Mutating a nanobody against an acyl-CoA thioesterase

The target was an acyl-CoA thioesterase from Gemmatimonadota, possibly a single domain of it: MAHEIPYHVYPTDCDVFGHVNHATMITILEHARWALLETVISLRDVTRRDLWADGVWSVVRHVDIGYHWQSLPGDDLAIRSGLVEIGRTSYRIRQAVSHRDTGRLHAEATITFVCLDTDGRPVPVPERWRSVFPTWD

The starting nanobody, numbered sequentially like the target, was: QVQLVESGGGLVQAGGSLRLSCAASGSIGIILRMGWYRQAPGKQRELVAAINILGSTKYADSVKGRFTISRDNAKNTVYLQMNSLKPGDTAVYYCNLIQILHELLYEYWGQGTQVTVSS

This is the structural model for those sequences.
């Protein structure tokens, strides 16, 4: 089941044209992924210790994003995030941004991550990571 | 951007010691690894020593027991203590840093500091 957070659009999220800039939308999606991690991994200190014991980090390799509707100051958005694919060294997170009141889709994205060791080399996705991420469905 | 500032190189007689420093400044995220590489004239750049985010160290066989890498996390600084120096240690020593910043992987190199070991 996909993870969901609310996001209120402030004027400071918007550019001089009065709406959320496409680059700012990517930042908002990143915020939602951090919120997902905090929720799924119940204890921060234990989680950091587990990740460090594995010596594995994730980096973004590819972003596929579609923009469908403008987000304006004062909009209350719902941001959904969930796992759609796990490969050997990579995984993909789907995200969708909708207006909370109307259900209108504003943006959608698929973010591809690669797992790396401390030398920056691709390594297998840790087994325990496969069970902790909420799925998109 | 990240800047790596090396110091501590110089001329030393065989059997002597030097301590190299490398301080990282600028846009620092999650430093995965810092270390030292060296390149002698006519040779390829080679790893000398590295220390990663978990505190694990790695050394070239030619320097094990003579060199010690350490870091000060509060200062984003790595040190290389070089003891029992040999003429074969003569090279330009380069600081290296690998980090994750804003979910992307970046690698940085210092400009290098000369170490010359006279016989």

Every structure and every gain, loss or neutral effect described here was computed, not measured.

The first trial made the mutation E103L in the binder's CDR3. The glutamate formed a salt bridge with target R33 and a backbone hydrogen bond with target V60, and it packed against V60 and the like-charged E30. The modelled interface deteriorated sharply, and the starting design remained the running best. The mutant could not be placed reliably on the target. Leucine removed a possible repulsion from E30, but losing the salt bridge probably cost far more.

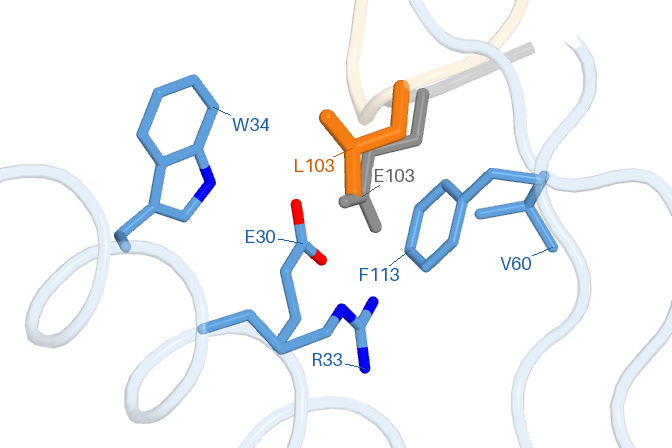
Mutation E103L near target E30, R33, W34, V60 and F113, with the old side chain in gray, the new one in orange and the target's residues in blue. These views use one predicted model apiece and draw its polar contacts as dashes; the text goes by what most predictions agree on, which may be fewer bonds.

Trial 2 introduced R33L in CDR1, where the binder's own R33 formed a salt bridge with target D119. The mutation was computed to be unfavorable, and no dependable binding pose emerged. A hydrocarbon side chain cannot balance the charge of an aspartate, which likely explained the loss.

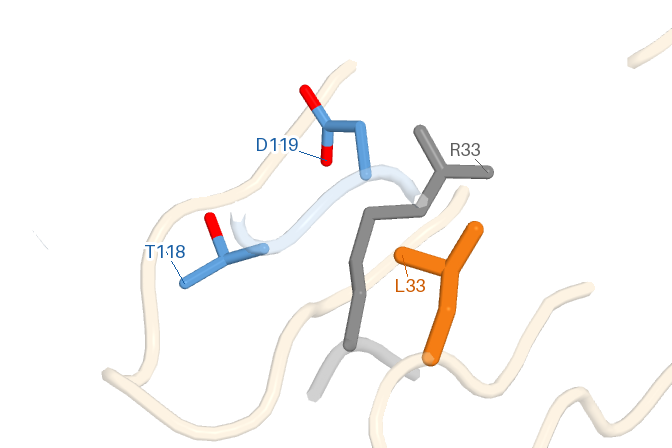
Binder mutation R33L beside target T118 and D119.

In trial 3, L105R replaced a CDR3 leucine that rested against target L116 and G120. This design was far inferior by the score, and its position on the target was uncertain. A leucine and a glycine offer no charged partner, so the arginine may have been poorly accommodated.

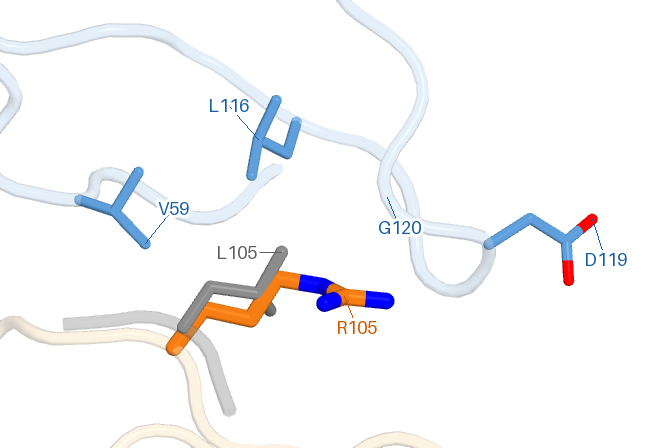
Mutation L105R with target V59, L116, D119 and G120.

Trial 4 combined L32F in CDR1 with I100V in CDR3. Binder L32 lay against target W57 and T118, and binder I100 against W57 and V59. The pair underperformed badly in silico and gave no convincing pose. Enlarging one side chain while shortening the other may have spoiled the fit around W57, although their effects could not be separated.

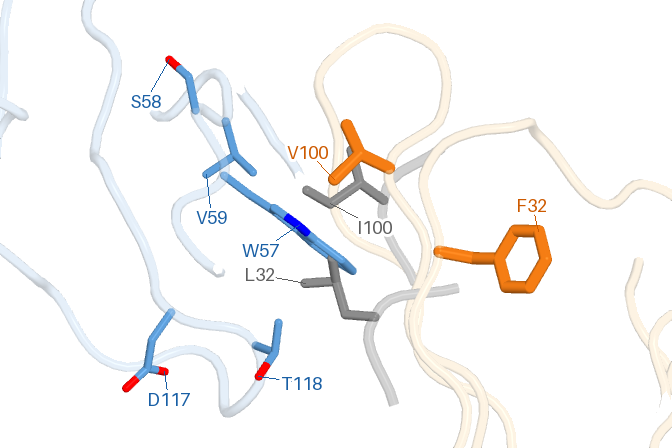
Mutations L32F and I100V around target W57, V59 and T118.

Trial 5 paired I53V in CDR2 with H102R in CDR3. The isoleucine packed on target W57, whereas the histidine had no consistent contact with the target. The modelled interface improved, and the design became the running best, with both mutations carried forward. V53 still touched W57, and R102 formed a salt bridge with target E30. The new charge pair was a plausible source of the gain, but this trial alone could not apportion the credit.

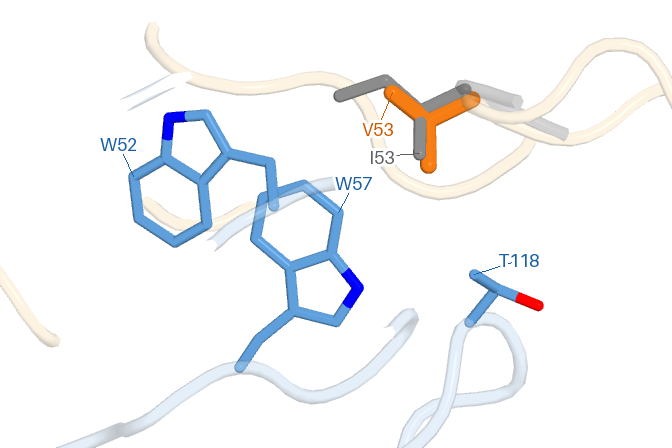
Mutation I53V beside target W52, W57 and T118.

In trial 6, S56G changed a CDR2 serine with no lasting target contact, and E103Q changed the glutamate that paired with target R33 and lay against E30 and V60. Together they were expected to hurt binding and were not kept. G56 made no steady contact either. Q103 retained the packing and the backbone hydrogen bond, but had only a hydrogen bond to R33 in place of the salt bridge. Binder K58 also came close to the like-charged target R121. Either electrostatic change could have contributed.

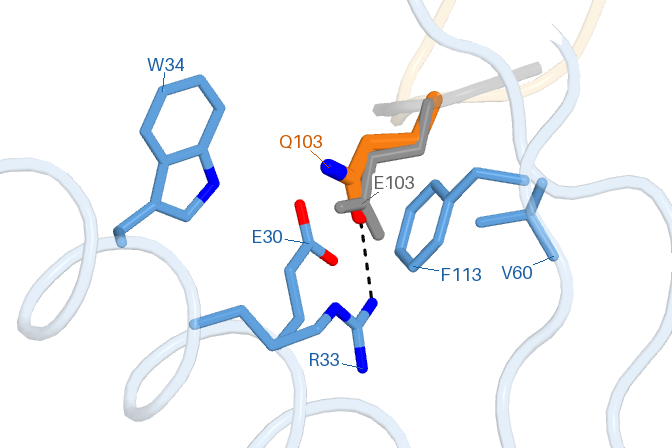
Mutation E103Q among target E30, R33, W34, V60 and F113.

Trial 7 tested R33H at the binder arginine that paired with target D119. The mutant was inferior to the running best by the score. Histidine only grazed T118 and D119. Being shorter than arginine and mostly uncharged at neutral pH, it presumably could not maintain the ion pair.

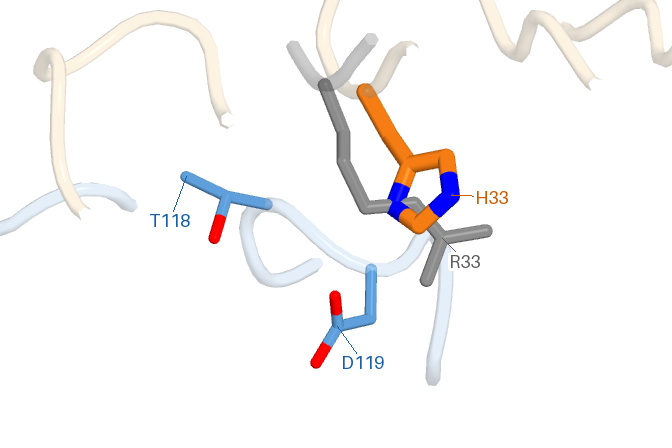
Binder mutation R33H next to target T118 and D119.

Trial 8 made L32S and L105V together. The first leucine contacted target W57 and T118, and the second contacted L116 and G120. The combination was computed to be strongly unfavorable, leaving no trustworthy arrangement of the two proteins. Both replacements were smaller, and serine was also polar, so hydrophobic packing may have been lost at either site or at both.

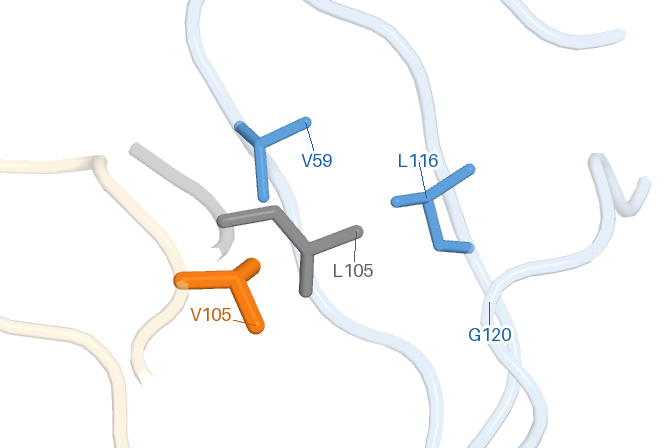
Mutation L105V near target V59, L116 and G120.

The mutation in trial 9 was N52R, in CDR2. The asparagine both packed against target T118 and formed a hydrogen bond with it. The modelled interface deteriorated greatly. R52 still touched T118, but the hydrogen bond was gone. Although arginine is a good hydrogen bond donor, its length probably put its polar end in the wrong place for a partner that asparagine could reach.

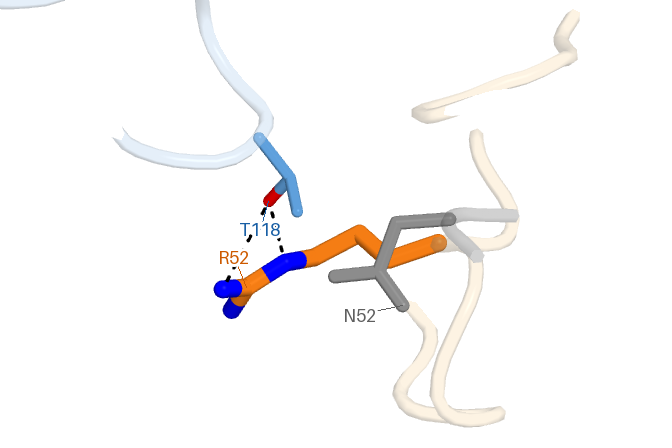
Mutation N52R beside target T118.

Trial 10 placed two tyrosines in CDR1 through I30Y and L32Y. In the running best, binder I30 touched target W52 and W57, while binder L32 touched W57 and T118. The double mutant fell far short of the running best in silico, and its pose was unresolved. Two bulky rings, each bearing a hydroxyl, may have crowded the surface around W57.

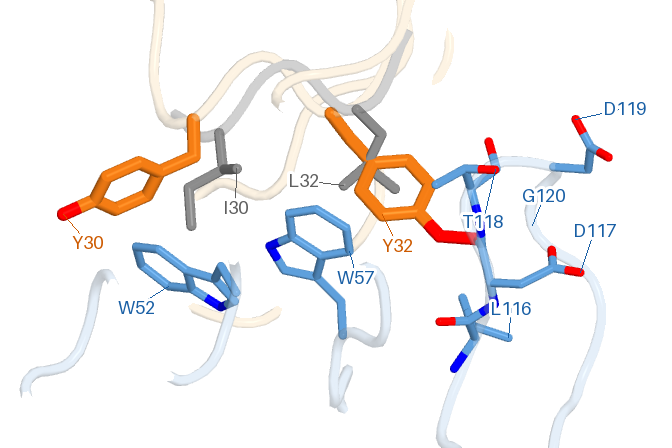
Mutations I30Y and L32Y near target W52, W57 and T118.

In trial 11, L104F replaced the CDR3 leucine that lay on target V60. The mutation was expected to hurt binding. F104 nevertheless kept the contact with V60, and binder E103 gained one with target F113. These contacts did not explain the decline, and they showed that touching more of the target need not improve a prediction.

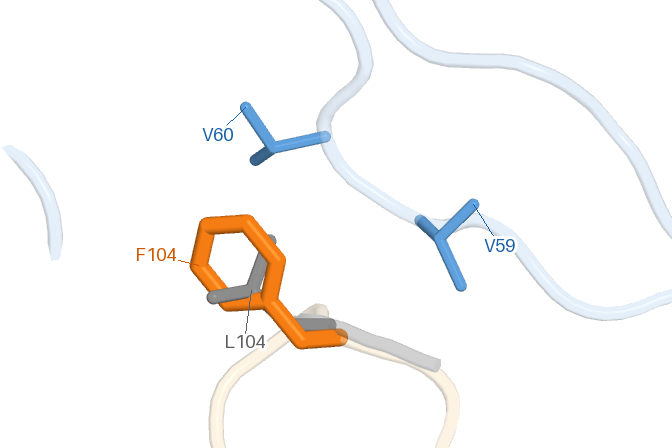
Mutation L104F with target V59 and V60.

Trial 12 made R102H, returning the binder residue that formed a salt bridge with target E30 to its starting identity while leaving V53 in place. The reversion underperformed in silico, so R102 stayed. Histidine scarcely reached E30. Because only one position changed, this result showed that the arginine contributed to the running best, most likely through its salt bridge.

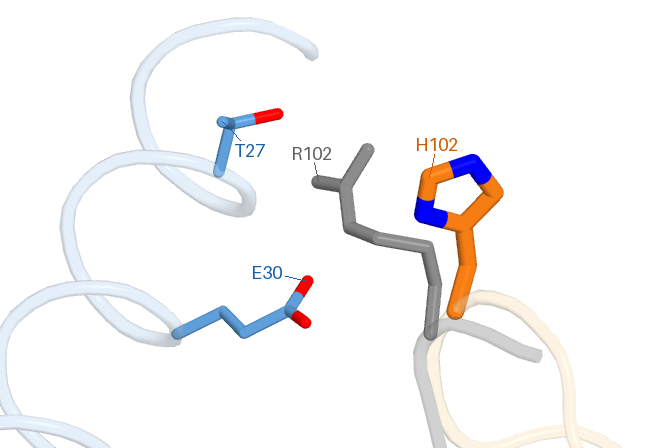
Mutation R102H near target T27 and E30.

Trial 13 combined L54V in CDR2 with R102K. The leucine brushed target W52 and G55, and the arginine paired with target E30. This design was much inferior by the score and could not be positioned with confidence. Lysine preserved the positive charge but lacked arginine's reach and its broad hydrogen-bonding group, which may have mattered. The valine could equally have been responsible.

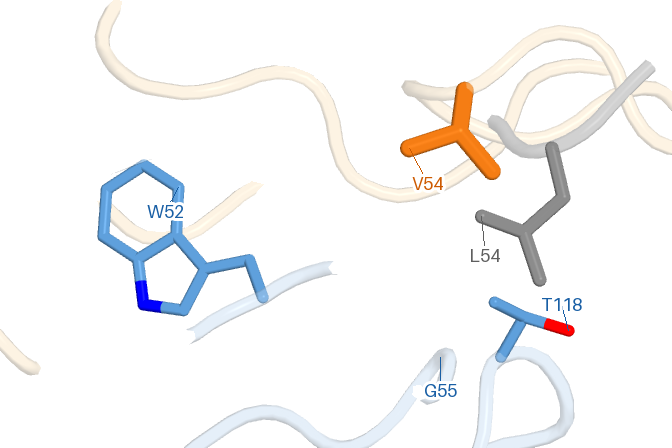
Mutation L54V beside target W52, G55 and T118.

Trial 14 applied E103Q by itself to the glutamate that paired with target R33 and contacted E30 and V60. It was computed to be highly unfavorable, and this time no reliable pose was found. Glutamine is nearly the same shape as glutamate, so the result, like that for leucine, suggested that the negative charge mattered. The contacts did not reveal why the penalty had been milder alongside S56G.

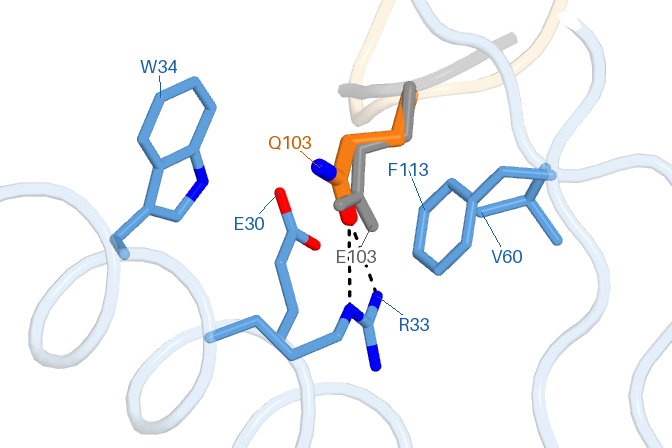
Mutation E103Q with target E30, R33, W34, V60 and F113.

In trial 15, I98L altered a CDR3 isoleucine that made only glancing contact with target D119. The mutant outperformed the running best in silico and took its place, so L98 was carried forward. The leucine now packed against D119. The two residues are isomers, but leucine branches one carbon farther from the backbone, which probably brought its bulk closer to the target without adding size or charge.

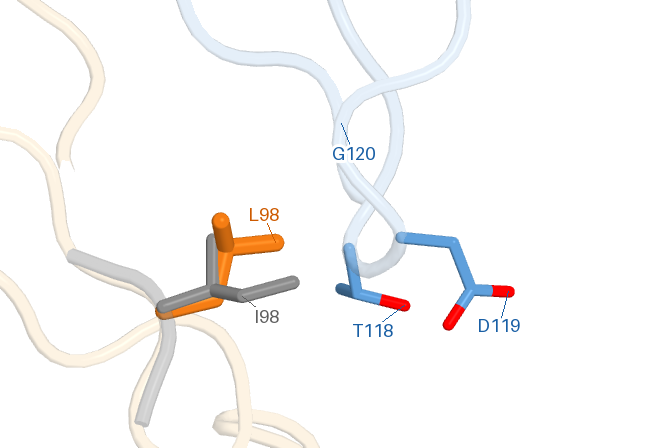
Mutation I98L near target T118, D119 and G120.

Trial 16 tested I30F in CDR1, where the isoleucine of the current running best rested on target W57. The effect was computed to be roughly neutral, and I30 was retained. F30 packed on the same tryptophan, so the position apparently had room for a ring but gained nothing from it. This hinted, without proving it, that the trouble in trial 10 came from Y32 or from a tyrosine hydroxyl.

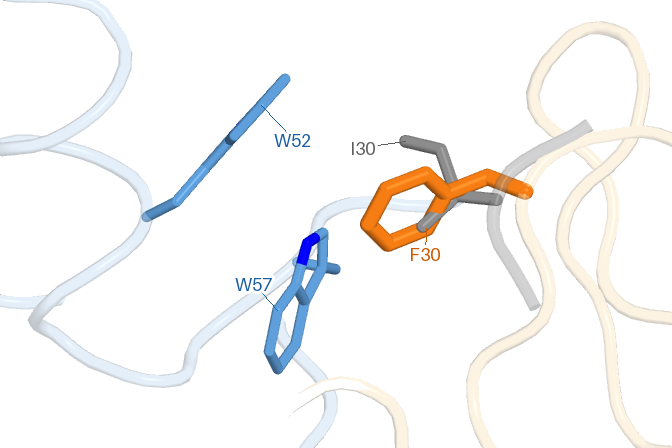
Mutation I30F beside target W52 and W57.

Trial 17 joined L32I with R102G. Binder L32 packed against target W57 and T118, and binder R102 formed the salt bridge with E30. The modelled interface deteriorated severely, with no credible pose remaining. Glycine necessarily gave up the salt bridge and may have loosened CDR3, while isoleucine may have fitted less well than leucine. Neither effect was isolated.

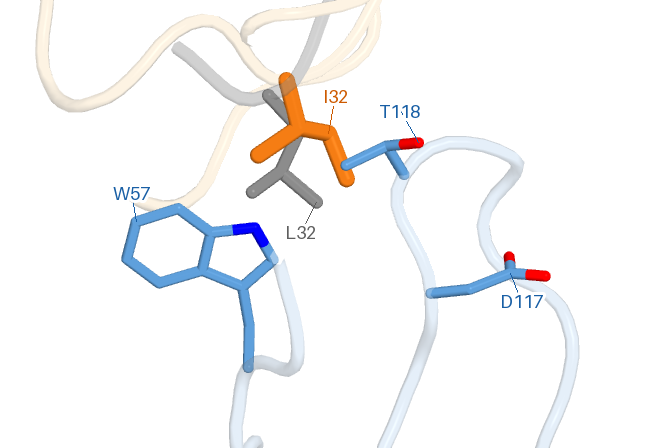
Mutation L32I near target W57, D117 and T118.

Trial 18 made R33Y and R102H, replacing the binder arginines that paired with target D119 and E30, respectively. The pair was expected to hurt binding greatly and was discarded. Y33 packed against D119, and H102 made only faint contact with E30. Both salt bridges were lost, and packing by the tyrosine apparently did not compensate. The large decline was consistent with the plainer losses seen when each arginine was replaced separately.

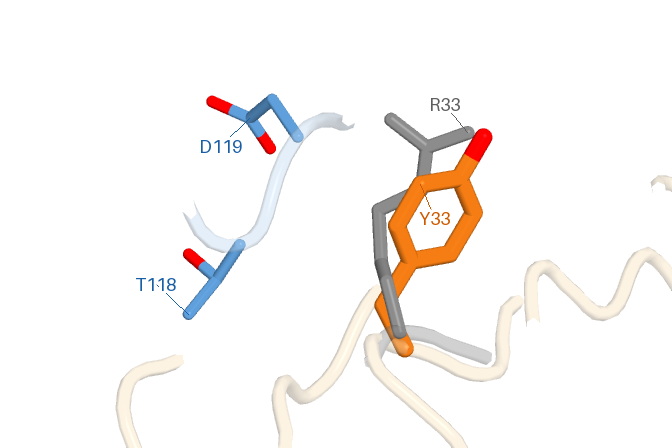
Binder mutation R33Y beside target T118 and D119.

The best design overall was the one from trial 15, carrying I53V, I98L and H102R. It was far superior to the starting nanobody by the score, although its interface was predicted with only moderate confidence.

Its sequence was: QVQLVESGGGLVQAGGSLRLSCAASGSIGIILRMGWYRQAPGKQRELVAAINVLGSTKYADSVKGRFTISRDNAKNTVYLQMNSLKPGDTAVYYCNLLQILRELLYEYWGQGTQVTVSS

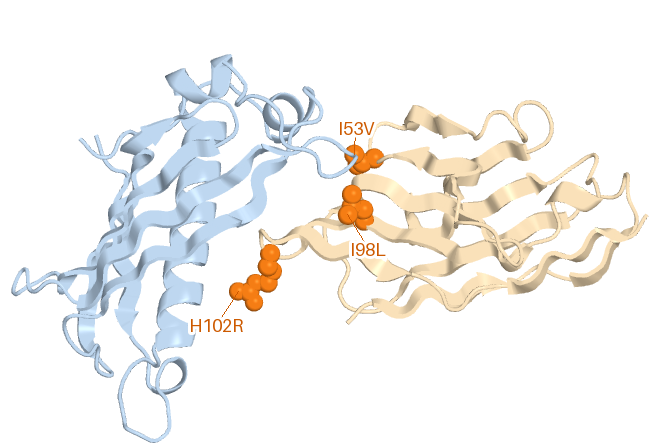
The whole final complex, with the target in pale blue, the binder in pale orange and the side chains that differ from the start as orange spheres.

Taken together, the predictions favored three charge pairs: binder R33 with target D119, binder R102 with the helical target residue E30, and binder E103 with the helical target residue R33. Glutamate was preferred at binder position 103 despite the nearby E30, and its backbone also formed a hydrogen bond with target V60. Beside target T118, the short polar side chain of binder N52 supplied a hydrogen bond that arginine did not.

The rest of the modelled interface relied on aliphatic side chains. Binder I30, L32, V53 and I100 gathered around target W57, with I100 also reaching V59. Binder L32 and L54 lay against T118, L98 against D119, L104 against V60 and L105 against L116. Leucine was favored over isoleucine at position 98, and position 30 accepted phenylalanine without benefit.

The predictions argued against neutralizing any of the three charged binder residues, or placing arginine at binder position 52 or 105 or phenylalanine at 104. They also favored leaving L32 alone, though it was only ever changed together with another residue. This target appeared to want matched charges and closely fitting hydrophobic side chains, with no predicted reward for extra bulk alone.